Designing a nanobody against a Sulfolobaceae UPF0033 domain-containing protein

How does a binder grip a surface that is both oily and charged? Our target, a UPF0033 domain-containing protein from Sulfolobaceae, offers a mostly helical site where leucine, methionine and tryptophan lie among arginines and glutamates. A nanobody has to cover nonpolar surface without stranding charges away from water. All the structures and outcomes here are computed, and none has been measured.

The target sequence: MKVIKTNEVCPVVILKVMREWRTVSGEEELMVRTPWEAVTQELEKWCNETGNQYLGYTKENGEFVIRLKLRR

The starting nanobody: EVQLVESGGGVVQPGRSLRLSCAASGFKLIMYPMHWVRQAPGKGLEWIGNIIVSTIIYYNPSLKSLVTISRDDSTNTLYLQMNSLRAEDTAIYYCAKEESLSDDYGNLDNIDYWGKGTLVTVSS

Numbering is sequential along each chain and follows no antibody scheme. At the outset, the binder's CDR1 loop meets target Trp21 and Arg22, CDR2 reaches from target Pro11 to Glu49, and CDR3 lies along the target helix bearing Leu15 and Arg19.

1. T55W in CDR2, compared with the starting design, produces tighter predicted binding. Binder Thr55 only grazes target Glu42, Lys45 and Glu49. Tryptophan rests against target Ile14, Lys45, Trp46 and Glu49 and hydrogen-bonds to Glu42. A broad ring with a polar NH seems to suit this mixed surface, even though binder Met31 loses a backbone hydrogen bond to target Arg22. We keep the change.

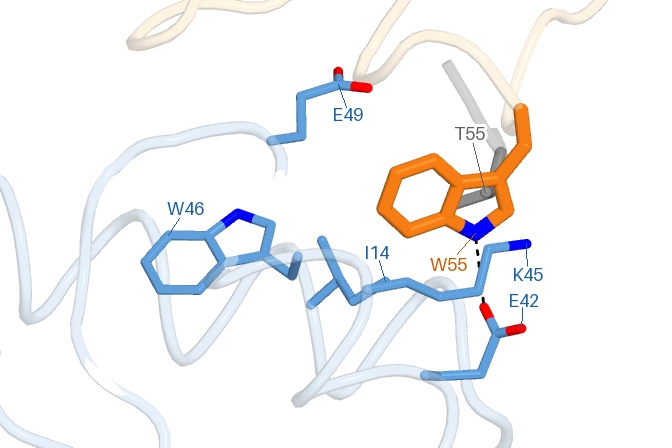
T55W beside target Ile14, Glu42, Lys45, Trp46 and Glu49, with the old side chain gray, the new one orange and target residues blue. In every panel, a dashed line is a polar contact in that particular model; the text goes by what most predictions agree on, which may be fewer bonds.

2. If M31H in CDR1 and L101Y in CDR3 are introduced, predicted binding weakens greatly. His31 keeps target Trp21 but gives up Arg22 and Arg72. Tyr101 trades target Met18 and Arg22 for Val12 and Lys16, and binder Asp103 comes near the like-charged target Glu8. Uncovering Arg22 may contribute, but we cannot divide the blame between the changes.

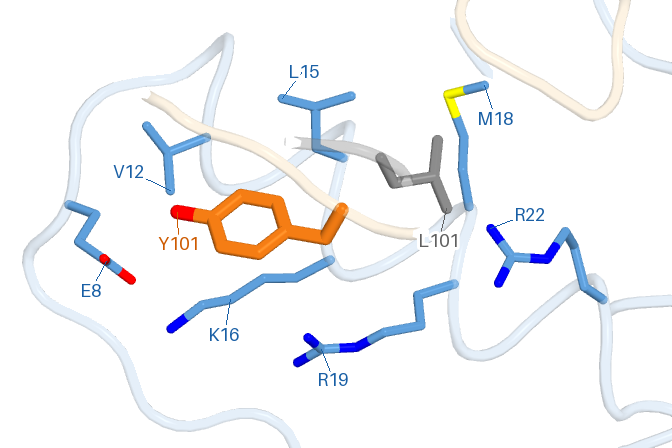
L101Y with target Val12, Leu15, Lys16, Met18, Arg19 and Arg22.

3. Relative to the best design so far, S54P in CDR2 makes a poorer predicted binder. Binder Ser54 holds target Glu49 through backbone and side-chain hydrogen bonds. Proline has neither an amide hydrogen nor a hydroxyl, and the contact disappears, as does binder Arg71's salt bridge to Glu49. Losing this polar network is the likely cost.

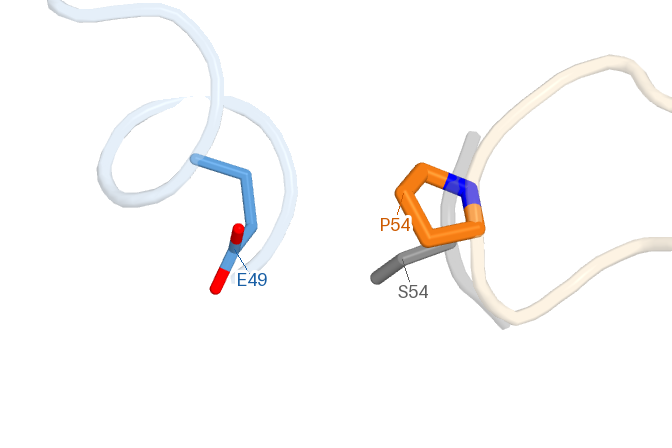
S54P beside target Glu49.

4. With W55E in CDR2 and Y105V in CDR3, predicted binding is sharply diminished. No reliable bound arrangement emerges, so we have no new contacts to read. Binder Tyr105 only brushes target Pro11 and Leu15, whereas Trp55 lies against the acidic Glu42 and Glu49 patch. Replacing that ring with another acid is a plausible culprit, though it is not tested alone.

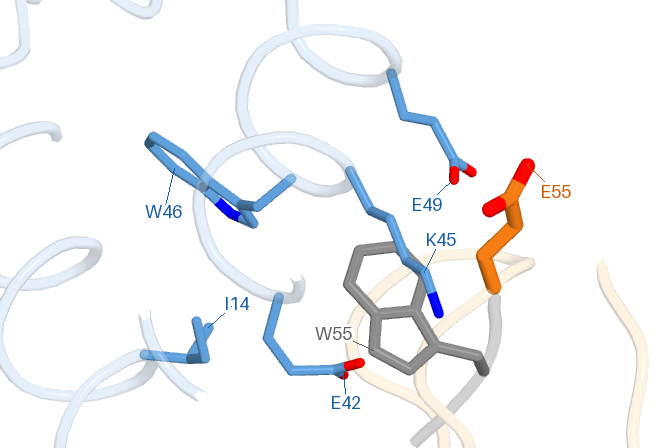
W55E with target Ile14, Glu42, Lys45, Trp46 and Glu49.

5. P33I in CDR1 produces tighter modelled binding than the best design so far. Binder Pro33 has no lasting contact, while isoleucine reaches target Leu15. Pairing these aliphatic side chains probably shelters oily surface from water, at least with the surrounding loops as they now stand. We carry Ile33 forward.

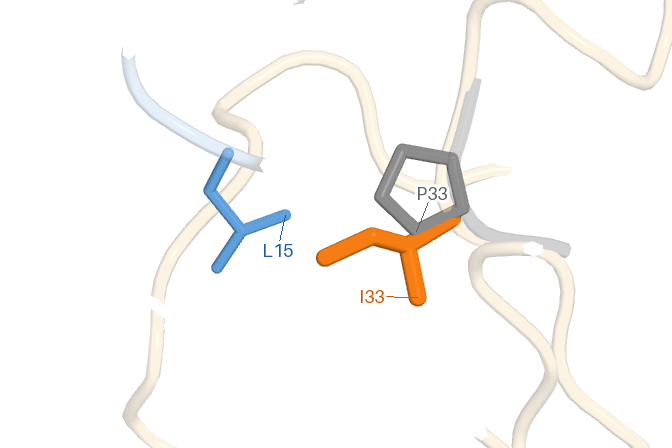
P33I beside target Leu15.

6. If I30D goes into CDR1, binding is expected to weaken. Binder Ile30 leans on target Trp21, Glu49 and Thr50, and aspartate retains Trp21 and Thr50. Binder Ile52 also leaves target Met18, and binder Trp55 leaves target Ile14. An acid may be poorly placed between an aromatic ring and another acid.

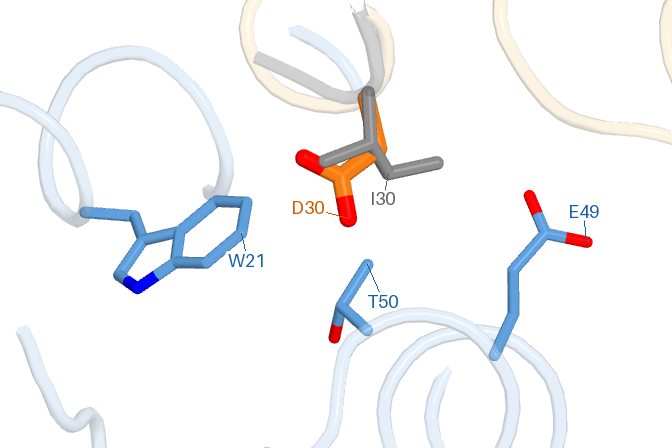
I30D with target Trp21, Glu49 and Thr50.

7. Together, I52V and W55L in CDR2 and S100G and S102V in CDR3 make a far poorer predicted binder. The complex cannot be placed with confidence. The changes shorten binder Ile52, which covers target Leu15 and Met18, remove the Trp55 ring, and replace serines at the fringe of target Arg19. The ring is a natural suspect, but any of them could contribute.

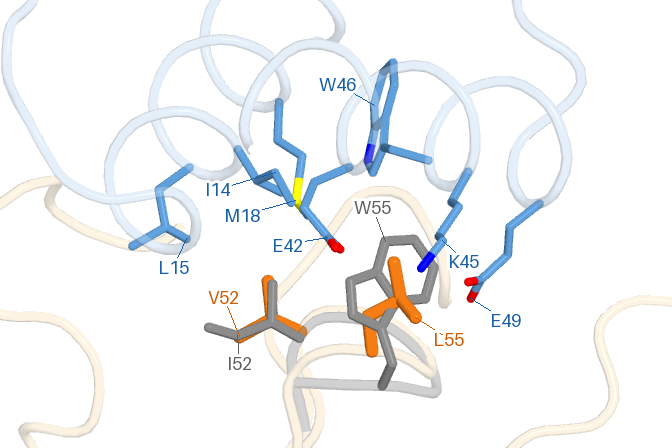
W55L and I52V with target residues including Leu15, Met18, Glu42 and Trp46.

8. With S102T in CDR3, predicted binding is preserved. Serine and threonine both skim target Leu15 and Arg19, so the added methyl apparently finds little to cover. Binder Leu101 loses its hold on target Leu15 without evident cost. The best design so far retains serine.

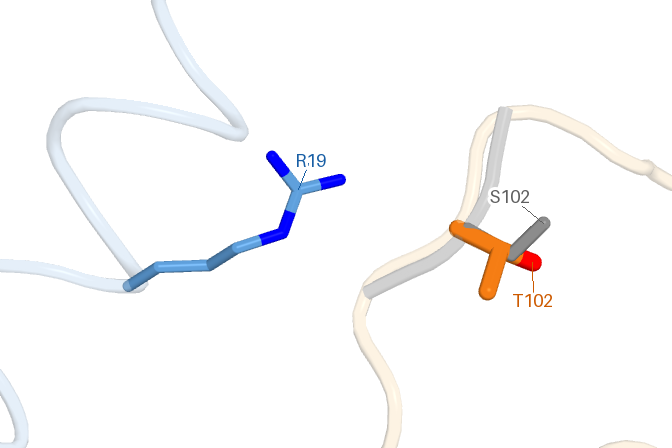
S102T beside target Arg19.

9. L101V in CDR3 produces computed binding about equivalent to the best design so far. Leucine spans target Leu15, Met18, Arg19 and Arg22, with a backbone hydrogen bond to Arg19. The shorter valine keeps only the packing against Leu15 and Arg19. Binder Met31 regains its backbone bond to target Arg22, which may compensate. Leu101 stays.

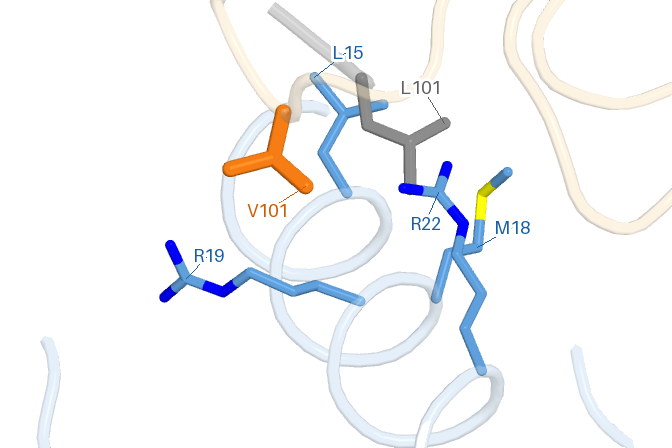
L101V with target Leu15, Met18, Arg19 and Arg22.

10. If we introduce K28R in CDR1, V53T in CDR2, and E99D and D103L in CDR3, predicted binding improves. Binder Arg28 and Thr53 make only glancing contacts, and Asp99 preserves a backbone hydrogen bond to target Arg22. Binder Leu103 settles onto target Val12 and Leu15, which aspartate hardly reaches. That looks like a better chemical match, although this design cannot apportion credit. All four changes go forward.

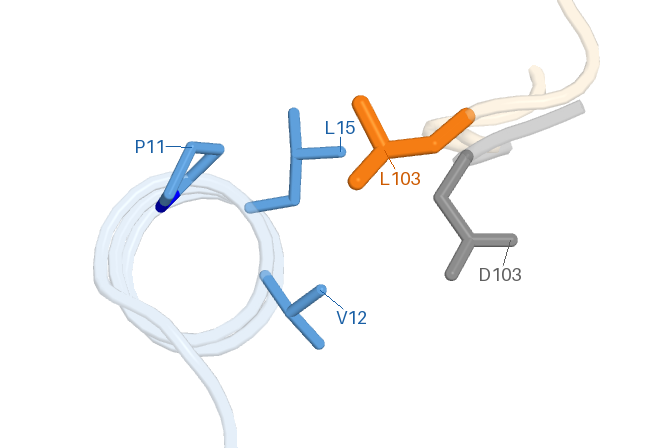
D103L with target Pro11, Val12 and Leu15.

11. Relative to the best design so far, L103A in CDR3 makes a roughly equivalent predicted binder. Alanine gives up target Val12 and scarcely reaches Leu15, while binder Tyr58 picks up target Pro11. Leucine's bulk therefore seems dispensable, or at least replaceable by contact elsewhere. We retain Leu103.

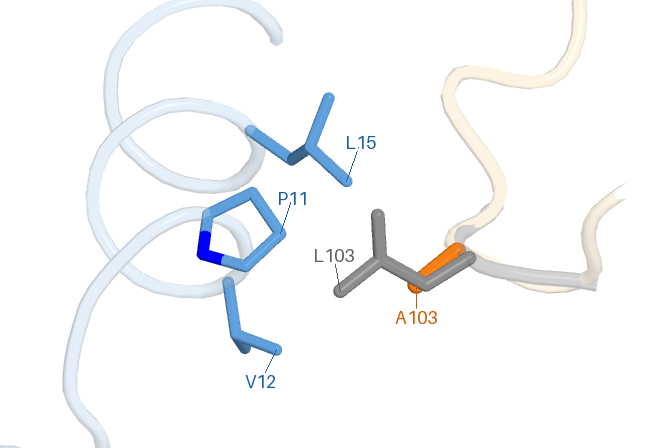
L103A with target Pro11, Val12 and Leu15.

12. With S102T and Y105I in CDR3, predicted binding is enhanced. The contacts do not explain why. Binder Thr102 remains at the edge of target Leu15 and Arg19, and neither residue at binder position 105 engages the target steadily. S102T alone is neutral in design 8, which hints at Ile105 or the combination, but the background differs. We keep both.

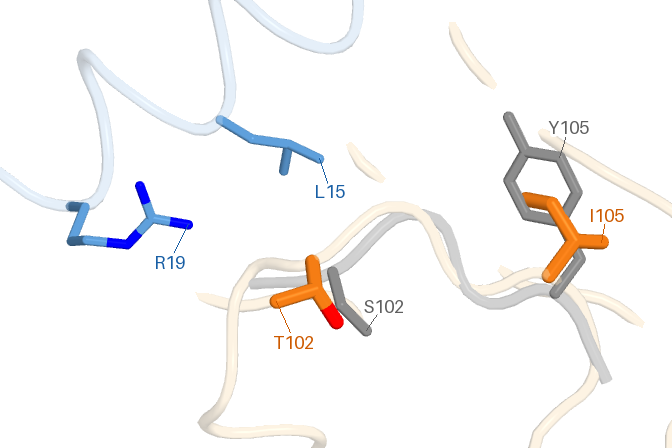
S102T and Y105I with target Leu15 and Arg19.

13. R28K in CDR1 with S100G in CDR3 produces about the same modelled binding as the best design so far. Lysine drops arginine's contact with target Trp21, and glycine drops serine's faint touch on target Arg19. Binder Ile30 gains target Glu49, so the losses may be minor or offset. Neither change is adopted.

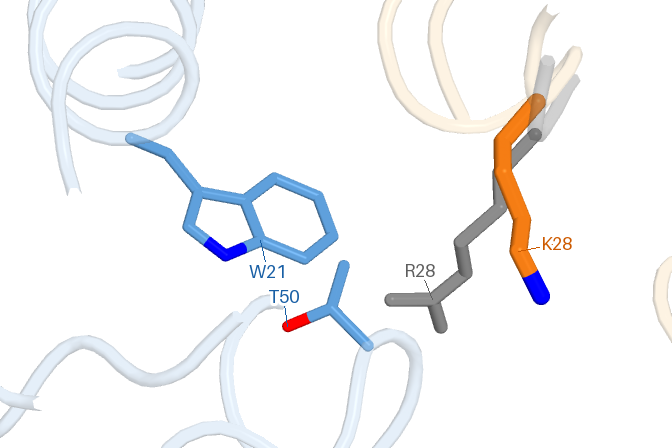
R28K with target Trp21 and Thr50.

14. If I33P is introduced into CDR1, predicted binding stays about the same. Proline only brushes target Leu15 and Met18, and binder Leu101 loses its packing on both. Meanwhile, binder Ile30, Thr53 and Leu103 gain target Glu49, Ile14 and Val12, respectively. The benefit of isoleucine in design 5 thus appears to depend on its surroundings. Ile33 stays.

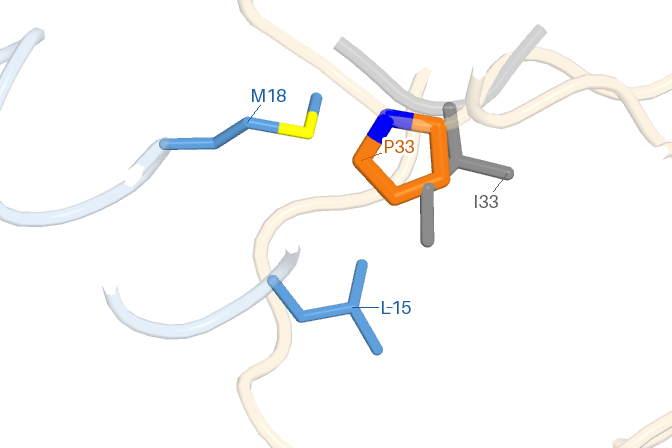
I33P beside target Leu15 and Met18.

15. Against the best design so far, S54Y in CDR2 makes a poorer predicted binder. Tyrosine keeps the backbone hydrogen bond to target Glu49 and lies against that residue, but serine's side-chain bond is gone. Taken with the proline result, this suggests that a small, closely placed hydroxyl is worth more here than added surface.

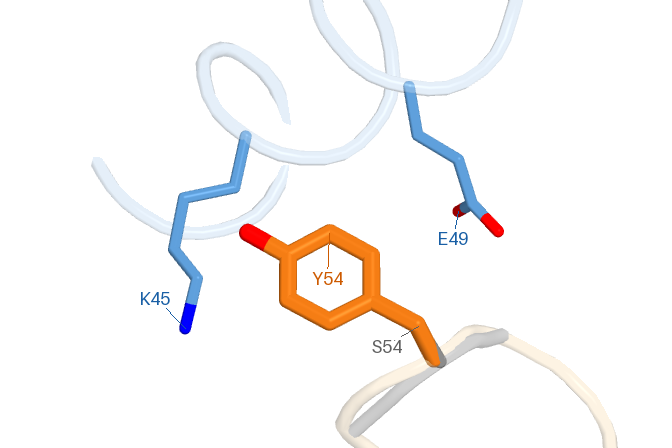
S54Y beside target Lys45 and Glu49.

16. With L103D in CDR3, predicted binding is diminished. Leucine covers target Leu15, whereas aspartate sits against target Val12. Since alanine is tolerated here, the likelier problem is the cost of stripping water from a charge beside oily residues. By inference, removing this aspartate contributes to the gain in design 10.

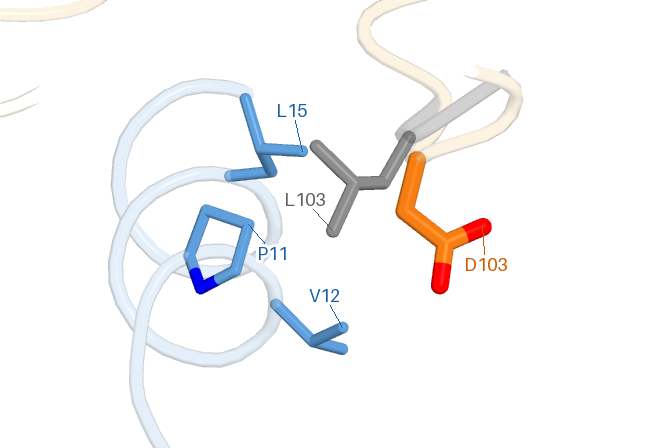
L103D with target Pro11, Val12 and Leu15.

The best design overall is design 12, which carries K28R, P33I, V53T, T55W, E99D, S102T, D103L and Y105I. Its interface is modelled with confidence, and its predicted binding is far better than that of the starting nanobody.

Its sequence: EVQLVESGGGVVQPGRSLRLSCAASGFRLIMYIMHWVRQAPGKGLEWIGNIITSWIIYYNPSLKSLVTISRDDSTNTLYLQMNSLRAEDTAIYYCAKEDSLTLDIGNLDNIDYWGKGTLVTVSS

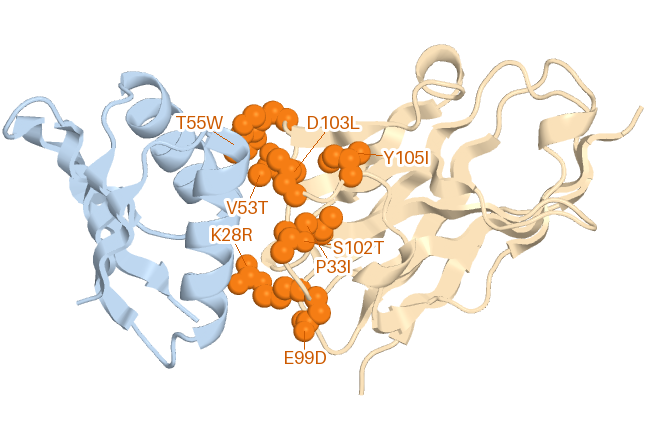
The final complex, with the target pale blue, the binder pale orange and side chains that differ from the start as orange spheres.

So what does this target want? The predictions favor tryptophan at binder position 55, covering target Lys45, Trp46 and Glu49 while hydrogen-bonding to Glu42. Beside it they favor binder Ser54, which holds target Glu49 together with the framework's Arg71. They prefer isoleucine to aspartate at binder position 30, next to target Trp21, and a nonpolar residue, large or small, at binder position 103, near target Val12 and Leu15.

Along the target helix from Leu15 to Arg22, the predictions are more forgiving. Leucine or valine serves at binder position 101, and binder Ile33 helps in one setting but is dispensable in another. Binder Met31 covers target Trp21, Arg22 and Arg72, though its contribution is never isolated. The predictions advise against acids at binder positions 30 and 103, against proline or tyrosine at 54, and against giving up the ring at 55.